Design review of a minibinder against an exonuclease domain-containing protein from Actinomycetota

Target sequence: MSHHDYITLPHPRSTVQSMTSQELSTSTKTMRNVSFAVVDFETTGLNPEIDRIVQLAAVIVNGDGDIIDSFDTIVKPENPDEYQHGAEHIHGISAEQVSSGMPLRLALEKLWDISAGNVFTAHNAQFDLGFLHAESERVGINDHVEVHIDTLELSRRTTGADNTRRHNLLALCEHYGIERDKVHDAKSDATATAQLLMHLMKEIGVETPDQVAELFAP

Starting binder, 63 residues: MSEELKKKAREIWNSYDEKAREKIIQLYKKYSGDEEDLTEEELFSEENEPFYEAVLFYDDRKQ

This is the structural model for those sequences.
Amino acid sequence: MSHHDYITLPHPRSTVQSMTSQELSTSTKTMRNVSFAVVDFETTGLNPEIDRIVQLAAVIVNGDGDIIDSFDTIVKPENPDEYQHGAEHIHGISAEQVSSGMPLRLALEKLWDISAGNVFTAHNAQFDLGFLHAESERVGINDHVEVHIDTLELSRRTTGADNTRRHNLLALCEHYGIERDKVHDAKSDATATAQLLMHLMKEIGVETPDQVAELFAP
Amino acid sequence: MSEELKKKAREIWNSYDEKAREKIIQLYKKYSGDEEDLTEEELFSEENEPFYEAVLFYDDRKQ
Repeated sequence: MSHHDYITLPHPRSTVQSMTSQELSTSTKTMRNVSFAVVDFETTGLNPEIDRIVQLAAVIVNGDGDIIDSFDTIVKPENPDEYQHGAEHIHGISAEQVSSGMPLRLALEKLWDISAGNVFTAHNAQFDLGFLHAESERVGINDHVEVHIDTLELSRRTTGADNTRRHNLLALCEHYGIERDKVHDAKSDATATAQLLMHLMKEIGVETPDQVAELFAP
Repeated sequence: MSEELKKKAREIWNSYDEKAREKIIQLYKKYSGDEEDLTEEELFSEENEPFYEAVLFYDDRKQ
């Protein structure tokens, strides 16, 4: 369980709160002190009601584009006797790898731990949020995502009147010159999405921490 | 995505009727977030890997 899920704000102590608030205000004045949890999932199919996450990744990137942490794992779905393997020709992960993967509950707990204090970000985020919700329900984890960034939606904002640009990750990587190390690898795709976010923030004109809320999806 | 897998996806698409193809297009729209109505040529453009993937995902679950 993550700290932010269980913390009602502690009773502030006047002395500690005063110094801490001033230090936090100073530390949040630059984009280096803002960070995003860029998430990607590989799945057995496209329907979160019946398909399962088999790989997840989170790449923590700050507003200057530095990767400051990451986590990725192959995931063993809950109730493995009911598991129907699929999409191996796309993601390259065998049923054997899945059966030896990190248990779903632990994988989600680690995802939330690394994501704490970071803005949830994904490309076509409704896909990832749908799977996050379905898998969280299966293991009894609270999947509340208060705000998020969707790099596909951001790309649409930057297109303007010319609607010919495609918004899928491959097309955008080619457009911005972003290289991917491994195709259909959750960490590689999350890393590419993090780089894409930096390009999109520049095009939109988000340069300071107080402007980051302009990036949030509706 | 390999050229061999793209060729396979085209063969699979060609084997389906119009009703199945419409289901694949709706799956593609949800998967990719692309809500525009594209021609078959546009759907199968080289850079549109999510459509090839939607074809393969659909076929995998039908078998």

The site spanned the target's loops around T44 to D51 and Q84 to A87, the adjoining H89 and I90, and a region including N124, F127, R156, N168, L170 and H184. The binder's second helix lay against target L46, N124 and F127, while its fourth ran from target L170 past I90 to D51. The structures and binding effects described here are estimates from computational prediction, and none was measured. Each candidate was made from, and compared with, the best design up to that point, called the template.

The first candidate combined E to V at position 35 with A to I at position 54, and predicted binding was reduced. Position 35 only grazed target R156 with either side chain. The isoleucine packed against target L46, but binder L27 lost its contact there and binder R61 lost a hydrogen bond to target H85. Crowding was plausible, although the edits were not separated.

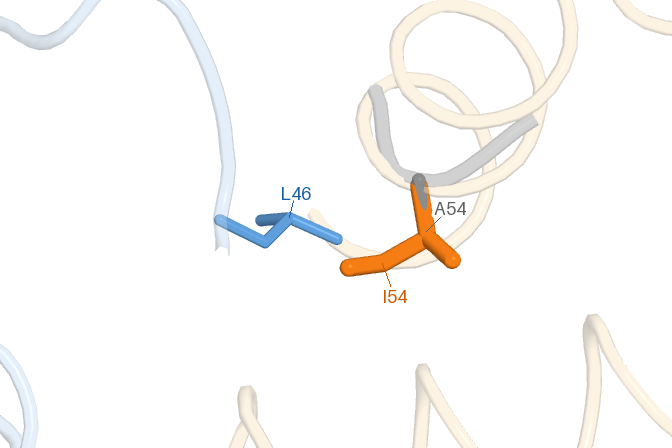
A to I at position 54 beside target L46, with the old side chain gray, the new one orange and target residues blue. Dashes in these pictures mark polar contacts in a single prediction; the text follows the consensus of the predictions, so the two can differ.

M to Y at position 1 was predicted to be damaging. Neither residue at the binder's tip made lasting contact with the target, so the interface offered no explanation.

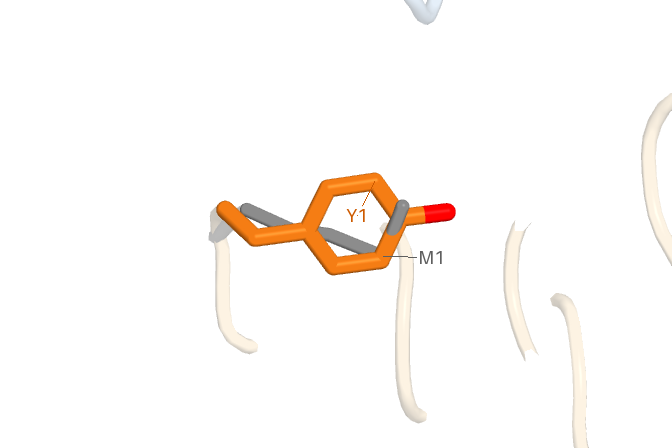
M to Y at position 1, with no target residue near enough to be drawn.

Pairing Y to K at position 31 with L to F at position 56 reduced predicted binding. The lysine kept the tyrosine's contacts with target L46 and N124 but lost F127, while the phenylalanine stayed on target H89 and lost I90. Each edit gave up a hydrophobic contact, and either could have been responsible.

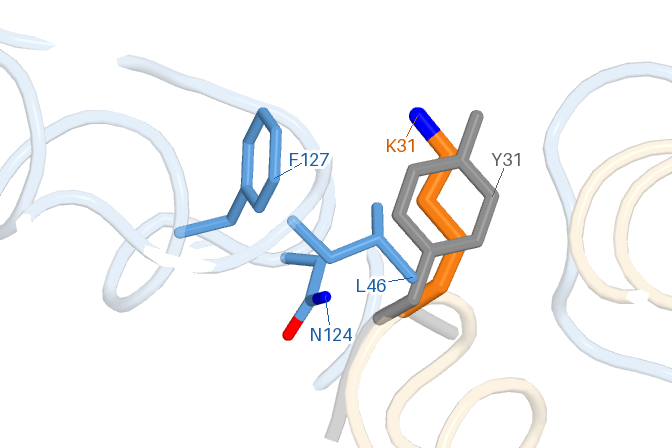
Y to K at position 31, with target L46, N124 and F127.

With E to Q at position 49, predicted binding was essentially unchanged. Both side chains rested on target L170, suggesting that this contact did not need a negative charge. The template kept its glutamate.

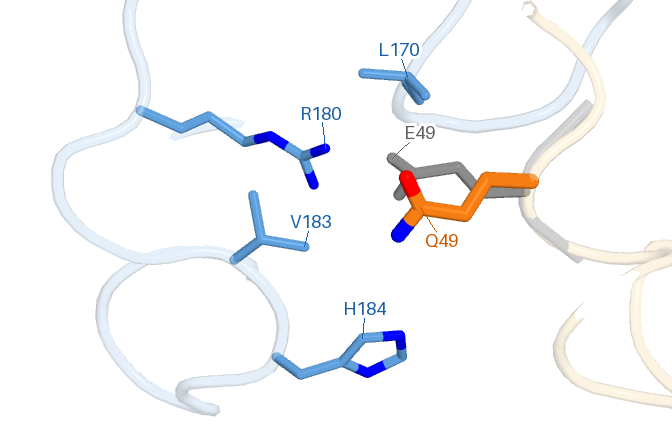
E to Q at position 49, with target L170, R180, V183 and H184.

L to Y at position 38 was predicted to be tolerated. The tyrosine lay against target R166, which the leucine had only brushed, and binder S45 and E47 gained polar contacts with the same arginine. These additions brought no clear benefit, and the edit was not kept.

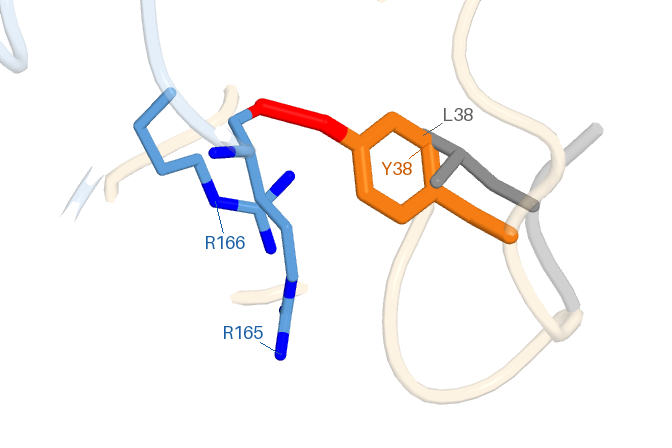
L to Y at position 38, with target R165 and R166.

L to N at position 27 improved predicted binding. The leucine in the second helix had packed against target L46, whereas the polar asparagine scarcely reached it. The contacts did not account for the gain, but this candidate became the template.

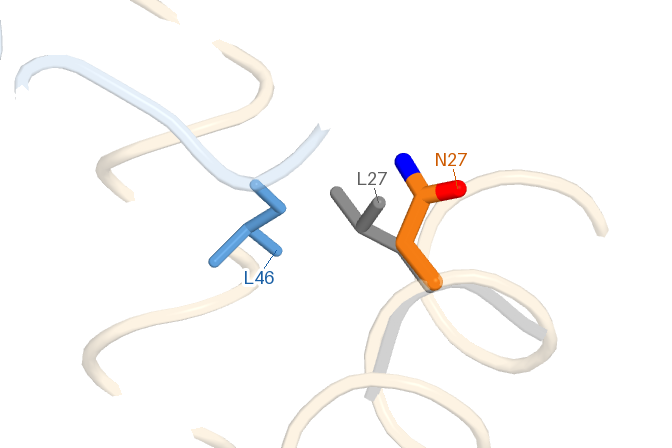
L to N at position 27, beside target L46.

R to Y at position 61 was predicted to be severely damaging. The arginine had formed a salt bridge with target D51 and hydrogen bonds to T44 and the backbone of Q84 and H85. With tyrosine, the model could not place the binder reliably, probably because a neutral ring cannot replace a charged group that donates hydrogen bonds in several directions.

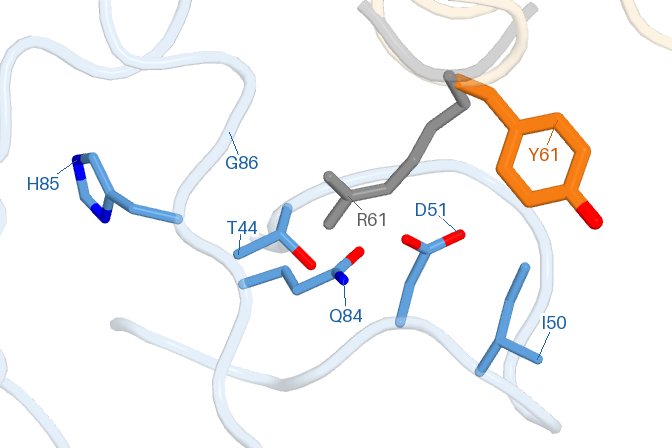
R to Y at position 61, with target T44, D51, Q84 and H85.

The next candidate joined E to L at position 47 with F to L at position 57, and predicted binding was improved. Binder L47 kept its backbone hydrogen bond to target N168 and added packing against L170, A171 and E174, so a nonpolar side chain may have suited that surface better than an acid near another acid. Binder L57 lost target T44 but retained G45, L46, A87 and I90. Neither edit could be credited alone, and both entered the template.

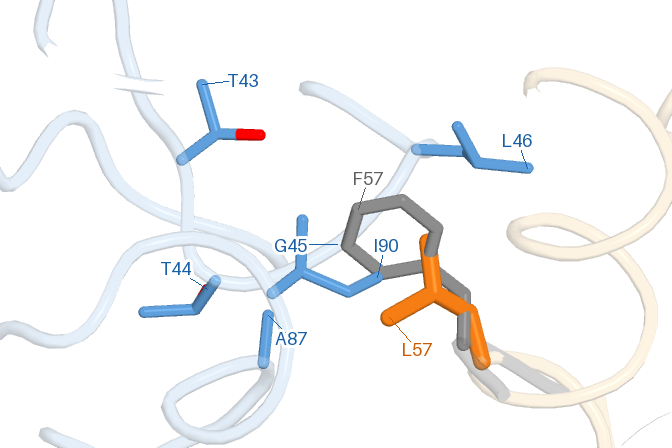
F to L at position 57, with target T44, G45, L46, A87 and I90.

Predicted binding was greatly reduced by S to N at position 32 together with D to Y at position 59. The serine's backbone hydrogen bond to target N124 disappeared, as did the bond from binder R61 to the backbone of target Q84. Position 59 made no persistent contact either way. The lost bonds may have contributed, but the responsible edit remained uncertain.

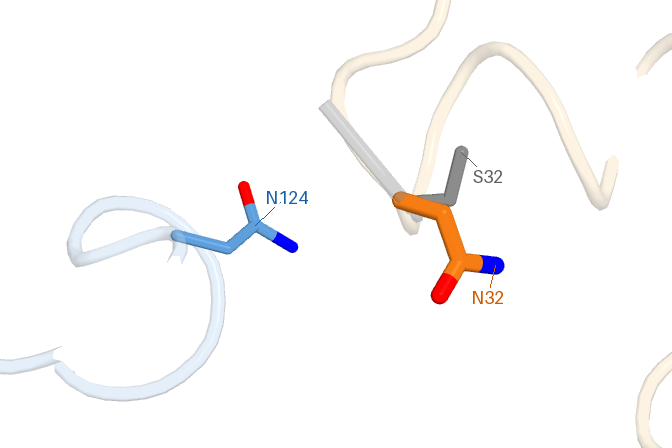
S to N at position 32, beside target N124.

D to Q at position 34 with E to W at position 36 was predicted to be highly damaging. Both acidic loop residues had formed salt bridges with target R166, and the candidate had no dependable binding pose. Removing the negative charge around that arginine was a likely cause, though the bulky tryptophan could also have disturbed the loop.

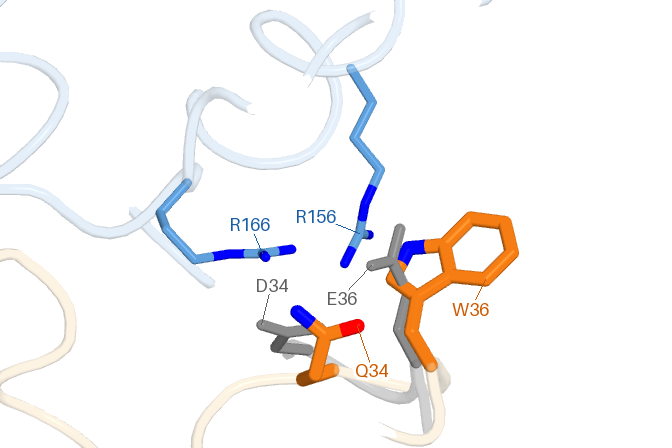
E to W at position 36 and D to Q at position 34, laid onto the template's pose near target R156 and R166.

Combining E to H at position 49 with R to L at position 61 sharply reduced predicted binding. The histidine still rested on target L170. The leucine, however, only skimmed target T44, G45 and G86, with no salt bridge to D51 or hydrogen bond to Q84. Given the earlier tyrosine result, position 61 was the stronger suspect.

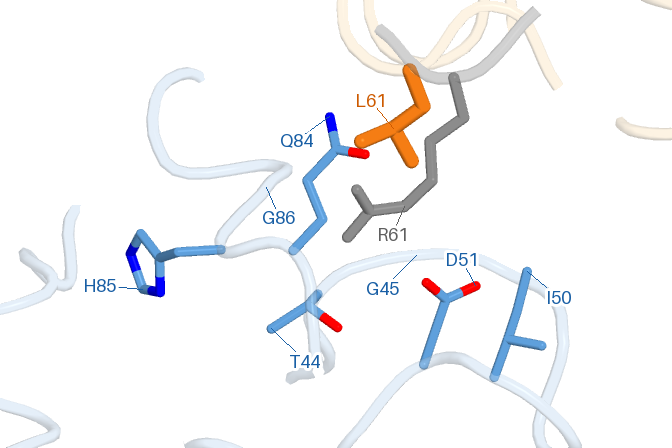
R to L at position 61, with target T44, G45, D51, Q84 and G86.

D to Q at position 34, now alongside L to T at position 56, was predicted to be damaging. The threonine stayed against target H89 and added a hydrogen bond to it, but the glutamine lost the salt bridge to target R166. Both candidates lacking binder D34 had fared worse, which supported a role for its charge without isolating it.

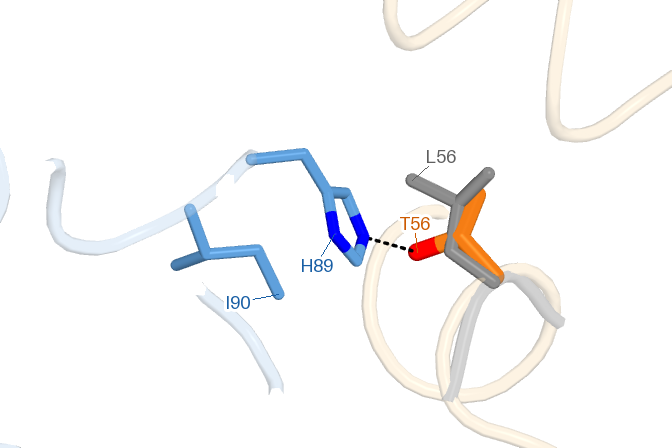
L to T at position 56, with target H89 and I90.

On its own, A to L at position 54 greatly reduced predicted binding. The leucine packed against target L46, which the alanine had hardly reached, but binder L57 lost target A87 and I90, and binder L5 lost H89. As with isoleucine earlier, the larger side chain seemed to gain its contact by displacing others.

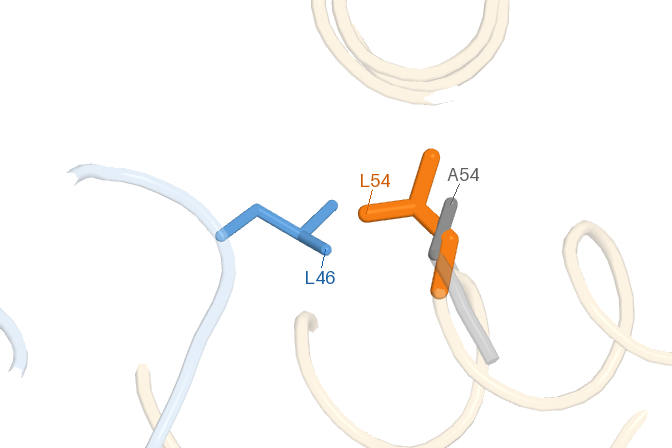
A to L at position 54, beside target L46.

R to M at position 61 was predicted to be very damaging. Methionine is long and flexible, yet it held no stable contact where the arginine had engaged target D51 and Q84. Together with tyrosine and leucine, it suggested that this site needed charge and hydrogen bond donors as well as reach.

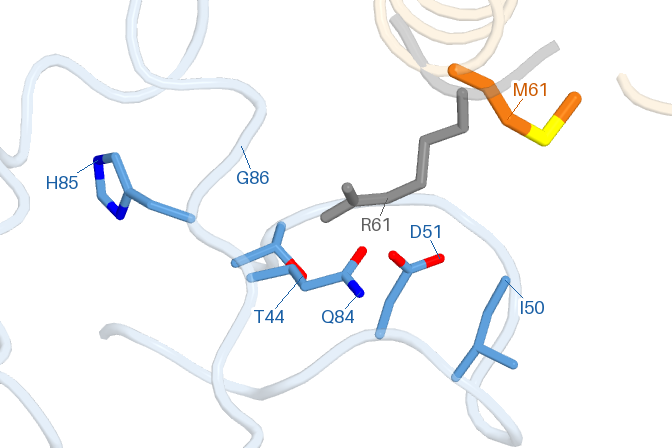
R to M at position 61, with target T44, D51, Q84 and H85.

Predicted binding was steeply reduced by G to Q at position 33. The glutamine kept the backbone hydrogen bond to target R156 and added a hydrogen bond and packing with N124, while binder S32 lost its own bond to N124. That exchange hardly explained so large a loss. The loop may have needed a backbone shape that glycine adopts more easily.

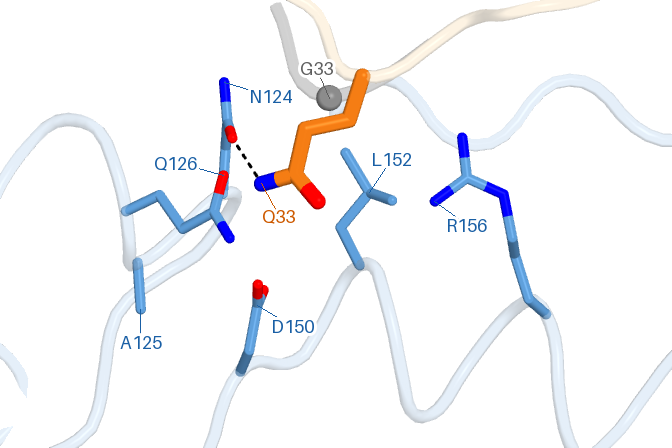
G to Q at position 33, with target N124, Q126, L152 and R156.

K to W at position 30 with L to F at position 57 was predicted to be advantageous. The lysine had no lasting contact in the template, whereas the tryptophan packed against target L46, P48, Q126 and F127 and hydrogen bonded to the backbone of L46, with its own backbone bonding to N124. A broad ring carrying a hydrogen bond donor appeared well matched to this largely nonpolar patch. The restored phenylalanine regained target T44, so the gain may have been shared. Both edits were carried into the template.

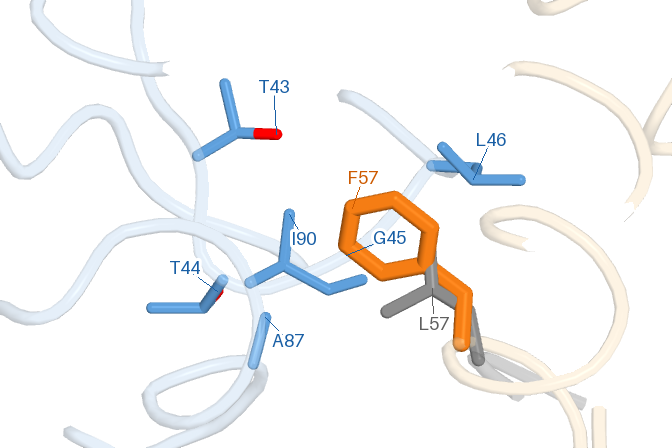
L to F at position 57, with target T44, G45, L46, A87 and I90.

W to E at position 30 with P to F at position 50 strongly reduced predicted binding. The glutamate kept none of the tryptophan's contacts, and the phenylalanine lay against target L46 where the proline had rested on N168. Binder R61 also lost its hydrogen bonds to target T44, Q84 and H85. Losing the tryptophan probably mattered, but replacing the proline could also have shifted the fourth helix.

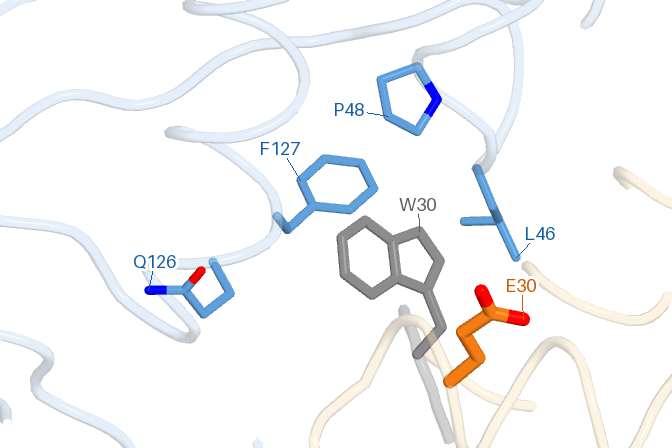
W to E at position 30, with target L46, P48, Q126 and F127.

The best design carried L to N at position 27, K to W at position 30 and E to L at position 47, with position 57 back at its original phenylalanine. Its predicted binding was greatly improved over the start, and its interface was modelled with confidence.

Final binder: MSEELKKKAREIWNSYDEKAREKIIQNYKWYSGDEEDLTEEELFSELNEPFYEAVLFYDDRKQ

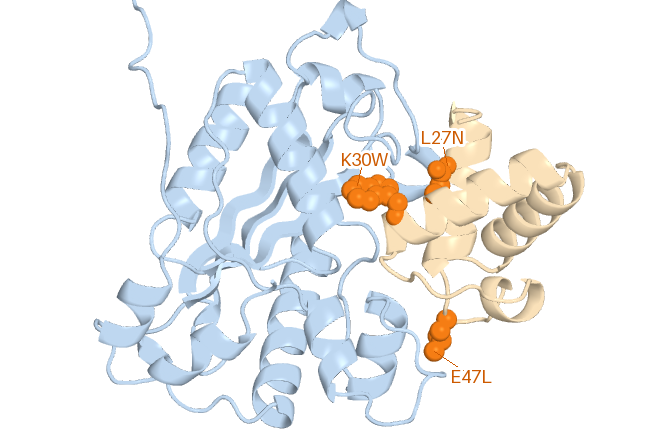
The whole final complex, with the target pale blue, the binder pale orange and side chains that differ from the start as orange spheres.

The predictions most clearly favored arginine at binder position 61, facing target D51 and the backbone around Q84. They also favored a hydrophobic residue at 57, either phenylalanine or leucine, against target L46, A87 and I90, and asparagine over leucine at 27. Evidence from paired edits pointed to tryptophan at 30 and tyrosine at 31 on target L46 and F127, leucine at 47 against L170 and A171, and acidic residues at 34 and 36 beside R166. Positions 38 and 49 accepted the single edits tried there. The predictions argued against replacing R61 with a neutral side chain, enlarging A54 or giving G33 a side chain, and added contacts often brought no predicted benefit when existing ones were lost.